# Designing a minibinder against a Fulvivirga cupin

Target, an FdtA/QdtA family cupin domain-containing protein from Fulvivirga: MEPHIIHLKTSAGKGGELSVIDEGQLPFQVKRSYWIYNLKEDAQRGGHVHLNSDRILVCLQGEAQVKLRNRQGEEWNFTLNDPGKVLYFPQQFWIDMTCMQGSIMMALTSCSYAEDKLETDWDKFCSL

Starting binder: MKKDKVLIVIKDPKGKPILALIGSKSFFPKSFIKDLKKNLKKVGFKSKEQFLTKEEAEEILKNL

Structure prediction before any mutation:
Amino acid sequence: MEPHIIHLKTSAGKGGELSVIDEGQLPFQVKRSYWIYNLKEDAQRGGHVHLNSDRILVCLQGEAQVKLRNRQGEEWNFTLNDPGKVLYFPQQFWIDMTCMQGSIMMALTSCSYAEDKLETDWDKFCSL
Amino acid sequence: MKKDKVLIVIKDPKGKPILALIGSKSFFPKSFIKDLKKNLKKVGFKSKEQFLTKEEAEEILKNL
């Protein structure tokens, strides 16, 4: 499956509309949340691939530019600045991300910290 | 059986609901909820989880 934006369902309520993550919208069992930043200006993140876990990225505050590449070098680019539009990407996609100062990003993942496998060498990833 | 849903509401530091998660207990286990709450507190956000029937969760969402 390719990386893509999941447009969350809304619930209309007293204070307006609220974005809702329903388990039926997620393509994997969530096991862990992590990666909440109070980031510096023009912060660069990523430079790695998760070999065995899927992710949802949520921008709770601010903005992030996300670049994902497969091992063939095909590229997907996303802007995250709305908690109602979340980014899914499967395993085996290299991530690079630029976060605006003060951004807060949350990740939901299919894998525990101890089980998660990273590769930080681009040439090695491409030769797998 | 009847209280087999988890509703998690995330609020910003001013108390505004910004995001909710809903699903079964097996999809959002207690360890995930604990980690989510810990991580949100680090940035001044809050979460509240409730174990409910589907109907109860829908009623709460309607009144947020």
């Amino acid at each position: 499956m390719e990386p893509h934006i999941i447009h969350l369902k809304t619930s209309a309520g007293k204070g307006g509309e609220l974005s809702v993550i329903d388990e039926g919208q997620l393509p994997f069992q969530v096991k862990r949340s992590y990666w909440i930043y109070n980031l510096k200006e023009d912060a660069q993140r990523g430079g790695h691939v998760h070999l065995n876990s899927d992710r949802i990225l949520v921008c709770l505050q601010g903005e992030a530019q996300v670049k994902l590449r497969n091992r063939q070098g095909e590229e997907w680019n996303f802007t995250l600045n709305d908690p109602g539009k979340v980014l899914y990407f499967p395993q085996q996609f290299w991530i690079d991300m630029t976060c605006m100062q003060g951004s807060i990003m949350m990740a939901l993942t299919s894998c525990s910290y101890a089980e998660d496998k990273l590769e930080t060498d681009w040439d090695k990833f491409c030769s797998l | 059986m009847k209280k087999d849903k988890v509703l998690i509401v995330i609020k910003d530091p001013k108390g505004k609901p910004i995001l909710a998660l809903i699903g079964s207990k097996s999809f959002f286990p207690k360890s995930f909820i604990k980690d989510l709450k810990k991580n949100l507190k680090k940035v001044g956000f809050k979460s509240k989880e409730q174990f409910l029937t589907k109907e109860e969760a829908e009623e709460i969402l309607k009144n947020l």

The binder's second strand pairs with the target backbone at S19, I21 and E23. A binder loop meets target L26 and V30, and the binder's first helix crosses target S33. All structures and binding outcomes here are computed predictions, not measurements.

Mutations always refer to the binder. Each trial is compared with the working design, the best so far.

## Trial 1: D35E+L40A+V43I

Problem: Explain briefly how D35E+L40A+V43I changes predicted binding.

Solution: It boosts predicted binding. In the first helix, the longer E35 hydrogen-bonds to the target S33 backbone. A40 and I43 now meet target W35, as does binder I10, so better burial of that aromatic ring may contribute. All three mutations carry forward.

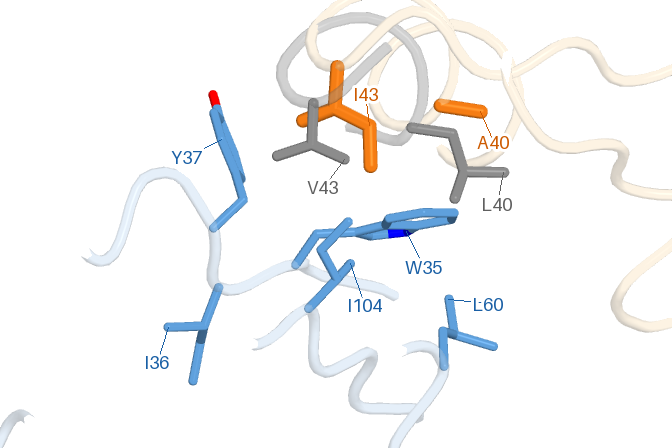
V43I and L40A near target W35, Y37 and I104, with old side chains gray, new ones orange and target residues blue. Here and below, any dashes link polar atoms that lie close in one sampled model; some don't hold up in repeat predictions, and the text doesn't count them.

## Trial 2: A20T+F27R+L61S

Problem: Determine whether predicted binding rises after A20T+F27R+L61S.

Solution: No, it is predicted to fall sharply. In the loop, R27 trades phenylalanine's nonpolar contacts with target L26, F28 and V30 for hydrogen bonds, probably a poor exchange. T20 preserves strand pairing, while S61, in the second helix, loses target V20.

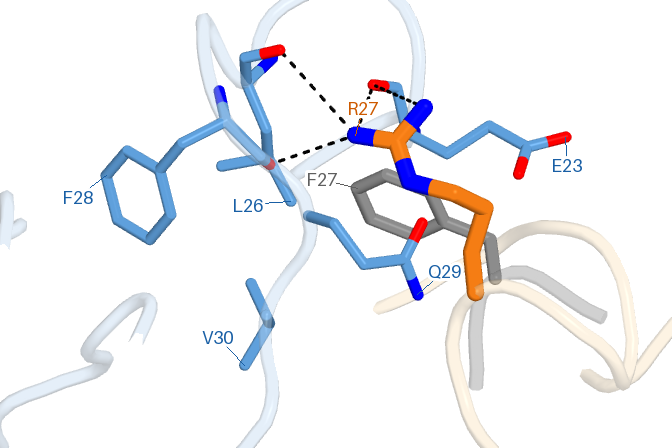
F27R beside target L26, F28 and V30.

## Trial 3: L21S+F27W+K62Y

Problem: Before I order L21S+F27W+K62Y, does it hurt predicted binding?

Solution: Yes, modelled binding suffers badly. W27 loses target F28, V30 and the hydrogen bond to Q29, suggesting that the larger ring fits poorly. S21 offers target I21 less nonpolar surface, and Y62 makes no lasting contact.

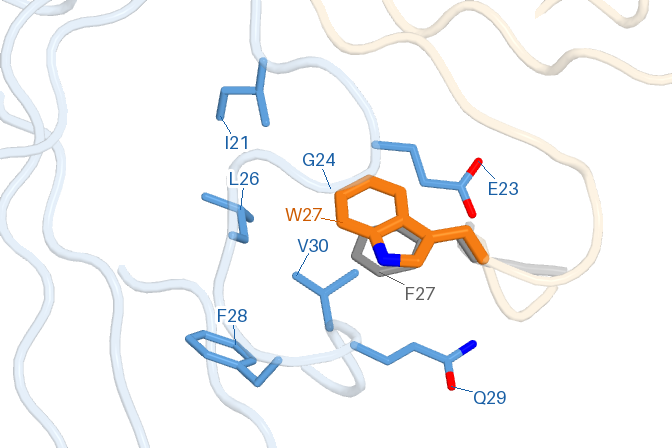
F27W beside target L26, F28, Q29 and V30.

## Trial 4: L19K+E35K+K42A+L64A

Problem: Is L19K+E35K+K42A+L64A predicted to bind worse than the working design?

Solution: Yes, far worse, and the model cannot place it reliably. K19 may force a charge against target I21, L60 and M106, where leucine sat. K35 could also repel target R32.

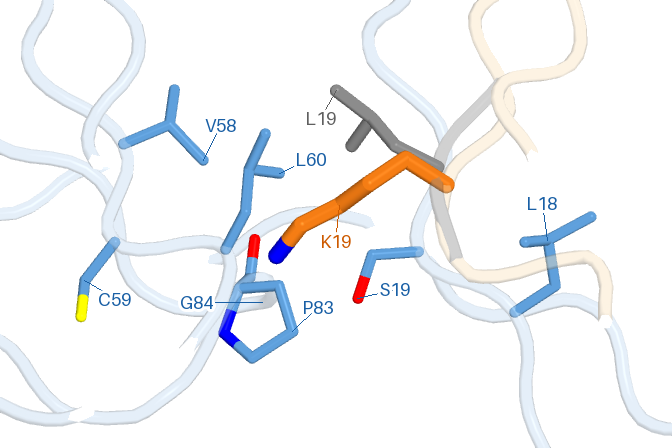
L19K overlaid on the earlier pose, near target V58 and L60.

## Trial 5: L19Y+E35Q+N39Q

Problem: L19Y+E35Q+N39Q: keep or toss, on predicted binding?

Solution: Toss; predicted binding worsens greatly. Y19 reaches further, to target L8, V58 and P83, but may crowd that pocket or bury its hydroxyl. Q35 keeps its hydrogen bond to the target S33 backbone, whereas Q39 loses its own.

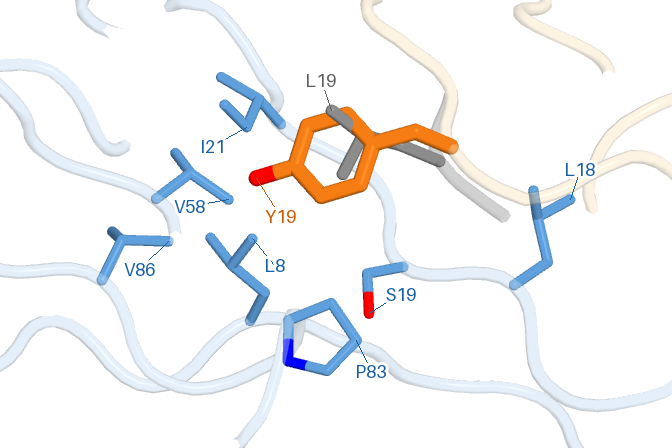
L19Y among target L8, I21, V58 and P83.

## Trial 6: D12N+K37R+F45W+K48E

Problem: Explain briefly how D12N+K37R+F45W+K48E changes predicted binding.

Solution: It improves predicted binding. The broader ring of loop residue W45 retains target W35 and I104 and adds L60 and Q61. The other mutated positions lack stable target contacts, making F45W the likeliest contributor, though it is not tested alone. All four join the working design.

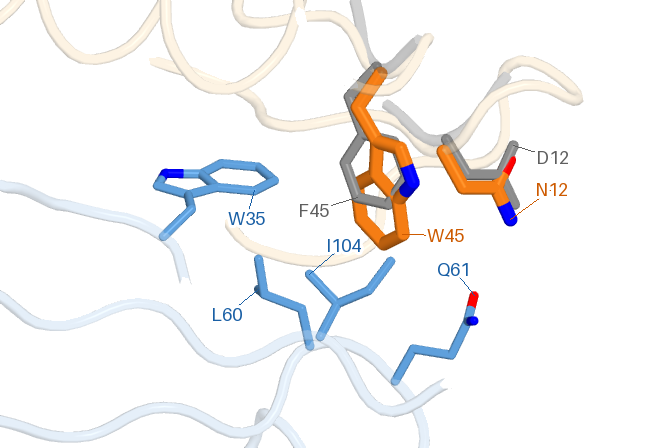
F45W and D12N, shown with target W35, L60, Q61 and I104.

## Trial 7: G23Y+S26Q+I43V

Problem: Determine whether predicted binding rises after G23Y+S26Q+I43V.

Solution: No, it is expected to fall. Strand residue Y23 gains contact with target I21 and E23, Q26 leaves target Q29, and V43 keeps isoleucine's partners. Unmutated I18, I22 and F27 lose contacts, perhaps because the bulky tyrosine shifts the strand.

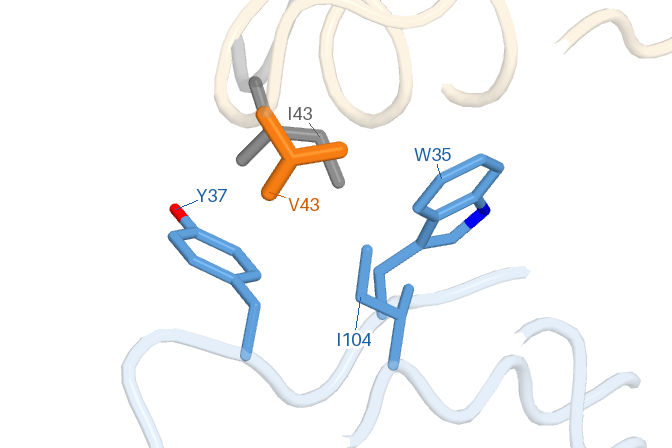
I43V beside target W35, Y37 and I104.

## Trial 8: P17L+L19F+L36F

Problem: Before I order P17L+L19F+L36F, does it hurt predicted binding?

Solution: Yes, predicted binding suffers. L17 only grazes target L18, against which proline rested. F19 and F36 both reach more of the target, including M106, but binder I10 loses that residue. The rings may be displacing their neighbours.

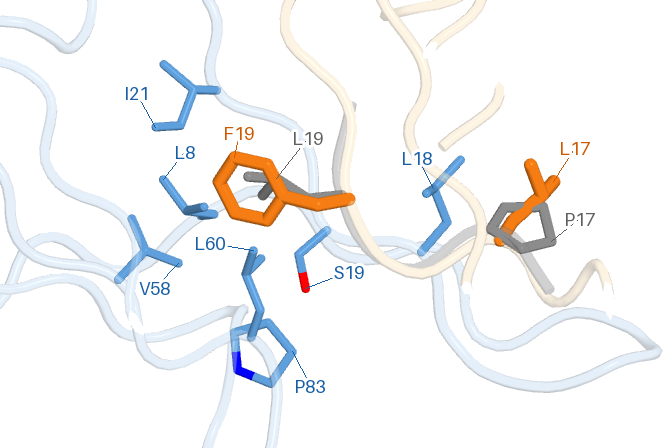
L19F and P17L near target L18, I21 and L60.

## Trial 9: E35W+N39T+A40L+L64W

Problem: Is E35W+N39T+A40L+L64W predicted to bind worse than the working design?

Solution: Yes, much worse. Binder positions 35 and 39 lose their hydrogen bonds to target S33, and T39 and L40 meet target I36 instead of W35, suggesting a displaced helix. Terminal W64 leaves target K9, S11 and V20 for L18.

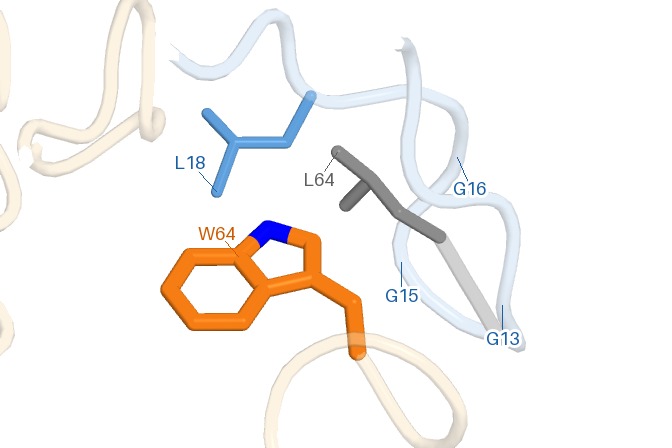
L64W near target G15 and L18, with the old binder overlaid on the new pose.

## Trial 10: I18Y+S24H+N39V+L61R

Problem: I18Y+S24H+N39V+L61R: keep or toss, on predicted binding?

Solution: Toss; computed binding drops steeply. H24 loses serine's side-chain hydrogen bond to target E23, V39 cannot donate one to target S33, and Y18 loses target P83. New bonds from R61 to target D22 and Y18 to target S19 apparently cannot compensate.

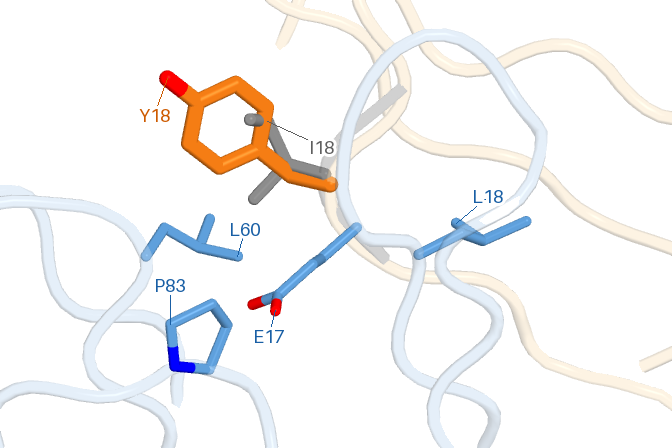
I18Y beside target L60 and P83.

## Trial 11: I18E+S24L+L64M

Problem: Explain briefly how I18E+S24L+L64M changes predicted binding.

Solution: It severely erodes predicted binding, leaving no trustworthy arrangement. Plausibly, charged E18 suits nonpolar target L60 and P83 poorly, while L24 lacks the hydroxyl that bonded to target E23.

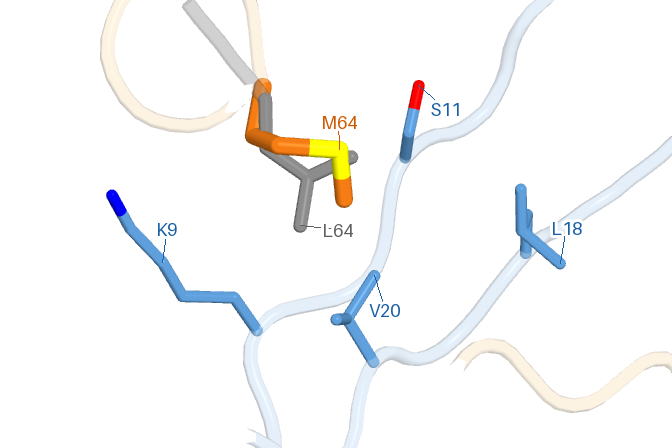
L64M overlaid on the earlier pose, near target K9, S11 and V20.

## Trial 12: V9T+F28W+L36I+I43V

Problem: Determine whether predicted binding rises after V9T+F28W+L36I+I43V.

Solution: No, the prediction stays about flat, so the working design stands. W28 gains target L26 and V30, binder I36 makes only glancing contact, and T9 stays off the interface. V43 again keeps its partners, suggesting that I43V alone does not explain trial 7.

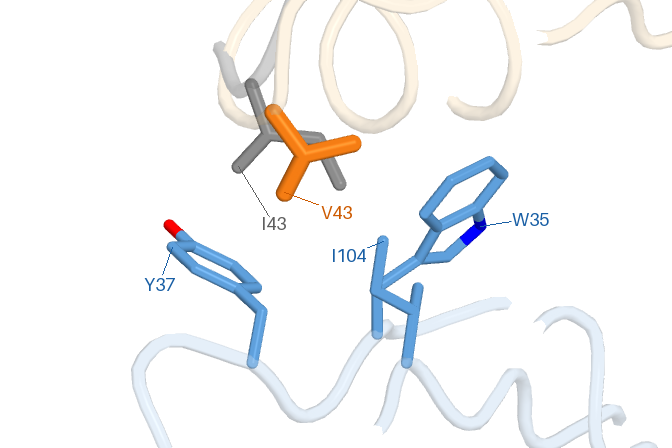
I43V with target W35, Y37 and I104.

## Trial 13: I10L+F32L+E35M

Problem: Before I order I10L+F32L+E35M, does it hurt predicted binding?

Solution: No, it is essentially neutral in the model, and is not adopted. L10, in the first strand, adds target L60. Helix residue L32 keeps target V30 but loses L108. M35 gives up the bond to target S33, which therefore seems dispensable here.

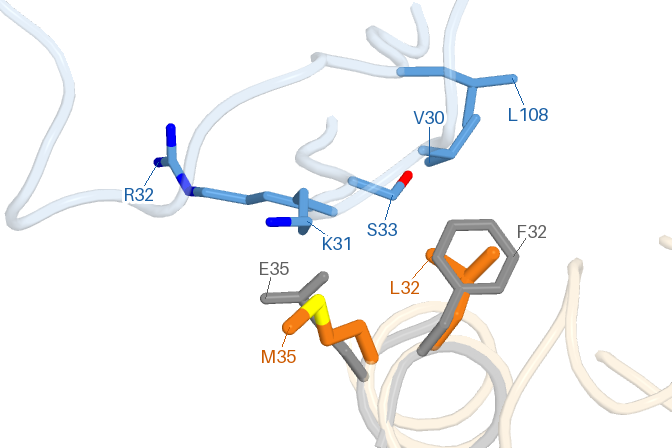
F32L and E35M near target V30, R32, S33 and L108.

## Trial 14: I10V+I22S+F32N+E35R

Problem: Is I10V+I22S+F32N+E35R predicted to bind worse than the working design?

Solution: Yes, far worse. V10 no longer holds target W35 or M106, S22 keeps strand pairing but loses target V20, and N32 abandons target V30 and L108. Lost nonpolar burial probably matters, and R35 adds positive charge beside target R32.

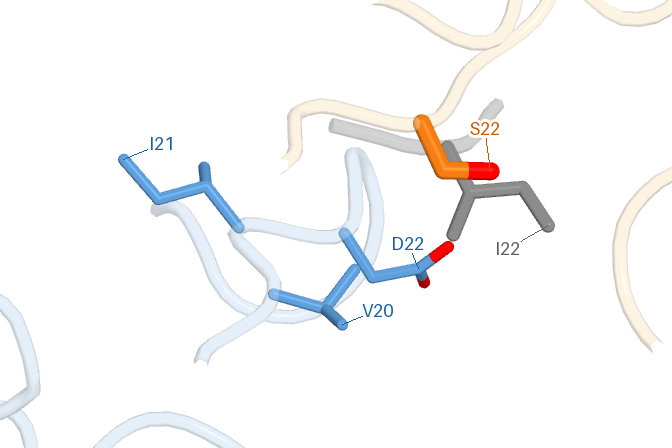
I22S beside target V20, I21 and D22.

## Trial 15: A20W+N39Y+I43A+W45I

Problem: A20W+N39Y+I43A+W45I: keep or toss, on predicted binding?

Solution: Toss; predicted binding worsens markedly. A43 loses target I104 and I45 loses target L60 and Q61, so smaller side chains may leave this patch underfilled. Y39 drops the bond to target S33, and W20 gains no partners for its bulk.

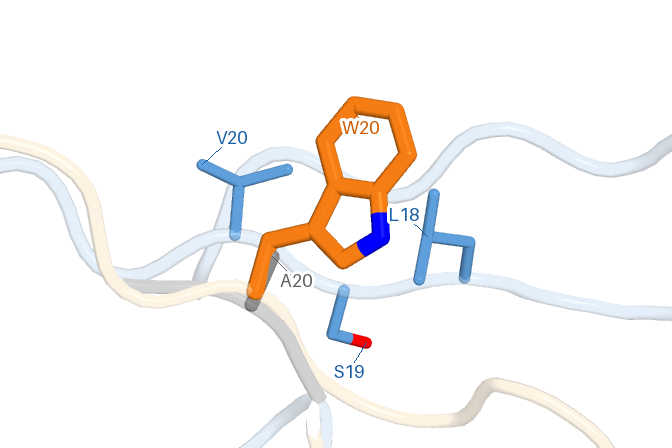
A20W beside target L18, S19 and V20.

## Trial 16: I18K+L36W+I43H

Problem: Explain briefly how I18K+L36W+I43H changes predicted binding.

Solution: It weakens predicted binding. K18 merely brushes target L60 and P83, and H43 loses target I104; both are probably too polar here. W36 trades target W35 for S33, M106 and L108, and binder I10 again loses M106.

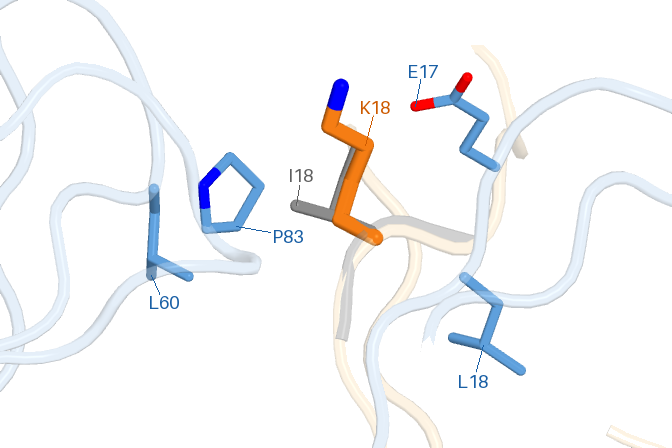
I18K near target L60 and P83.

## Trial 17: P17G+L19G+G23T+K42A

Problem: Determine whether predicted binding rises after P17G+L19G+G23T+K42A.

Solution: No, it is predicted to plunge, and the binder's position becomes uncertain. The glycines remove side chains that met target L18, I21 and L60, and may also loosen the pairing strand.

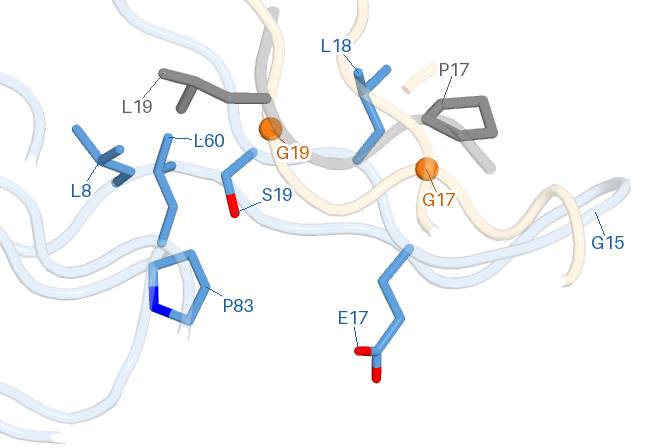
L19G and P17G overlaid on the earlier pose, near target L18, S19 and L60.

## What this target wants

The best design comes from trial 6, carries D12N+D35E+K37R+L40A+V43I+F45W+K48E, and is predicted to bind far better than the start, with a confidently modelled interface.

Final binder: MKKDKVLIVIKNPKGKPILALIGSKSFFPKSFIKELRKNAKKIGWKSEEQFLTKEEAEEILKNL

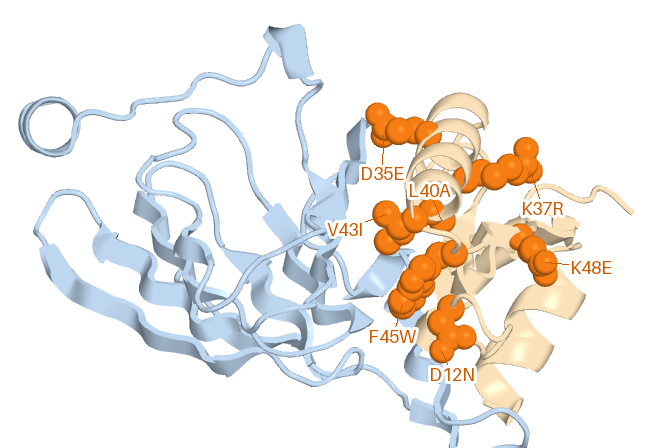
The final complex, with the target pale blue, the binder pale orange and side chains changed from the start as orange spheres.

Because mutations arrive in groups, preferences at single positions are inferences. The predictions favor a binder strand paired with the target through A20 and I22, with aliphatic I18 and L19 against target L60, and S24 hydrogen-bonded to target E23. They favor phenylalanine at binder position 27 and nonpolar residues at 10 and 32, where leucine also serves.

Around target W35 and I104, they favor small A40, isoleucine or valine at 43 and a broad W45, with N39 bonded to nearby target S33. They disfavor charge at binder positions 18, 19 and 27, positive charge at 35, aromatic rings at 19 and 36, and stripping nonpolar side chains from the pairing strand.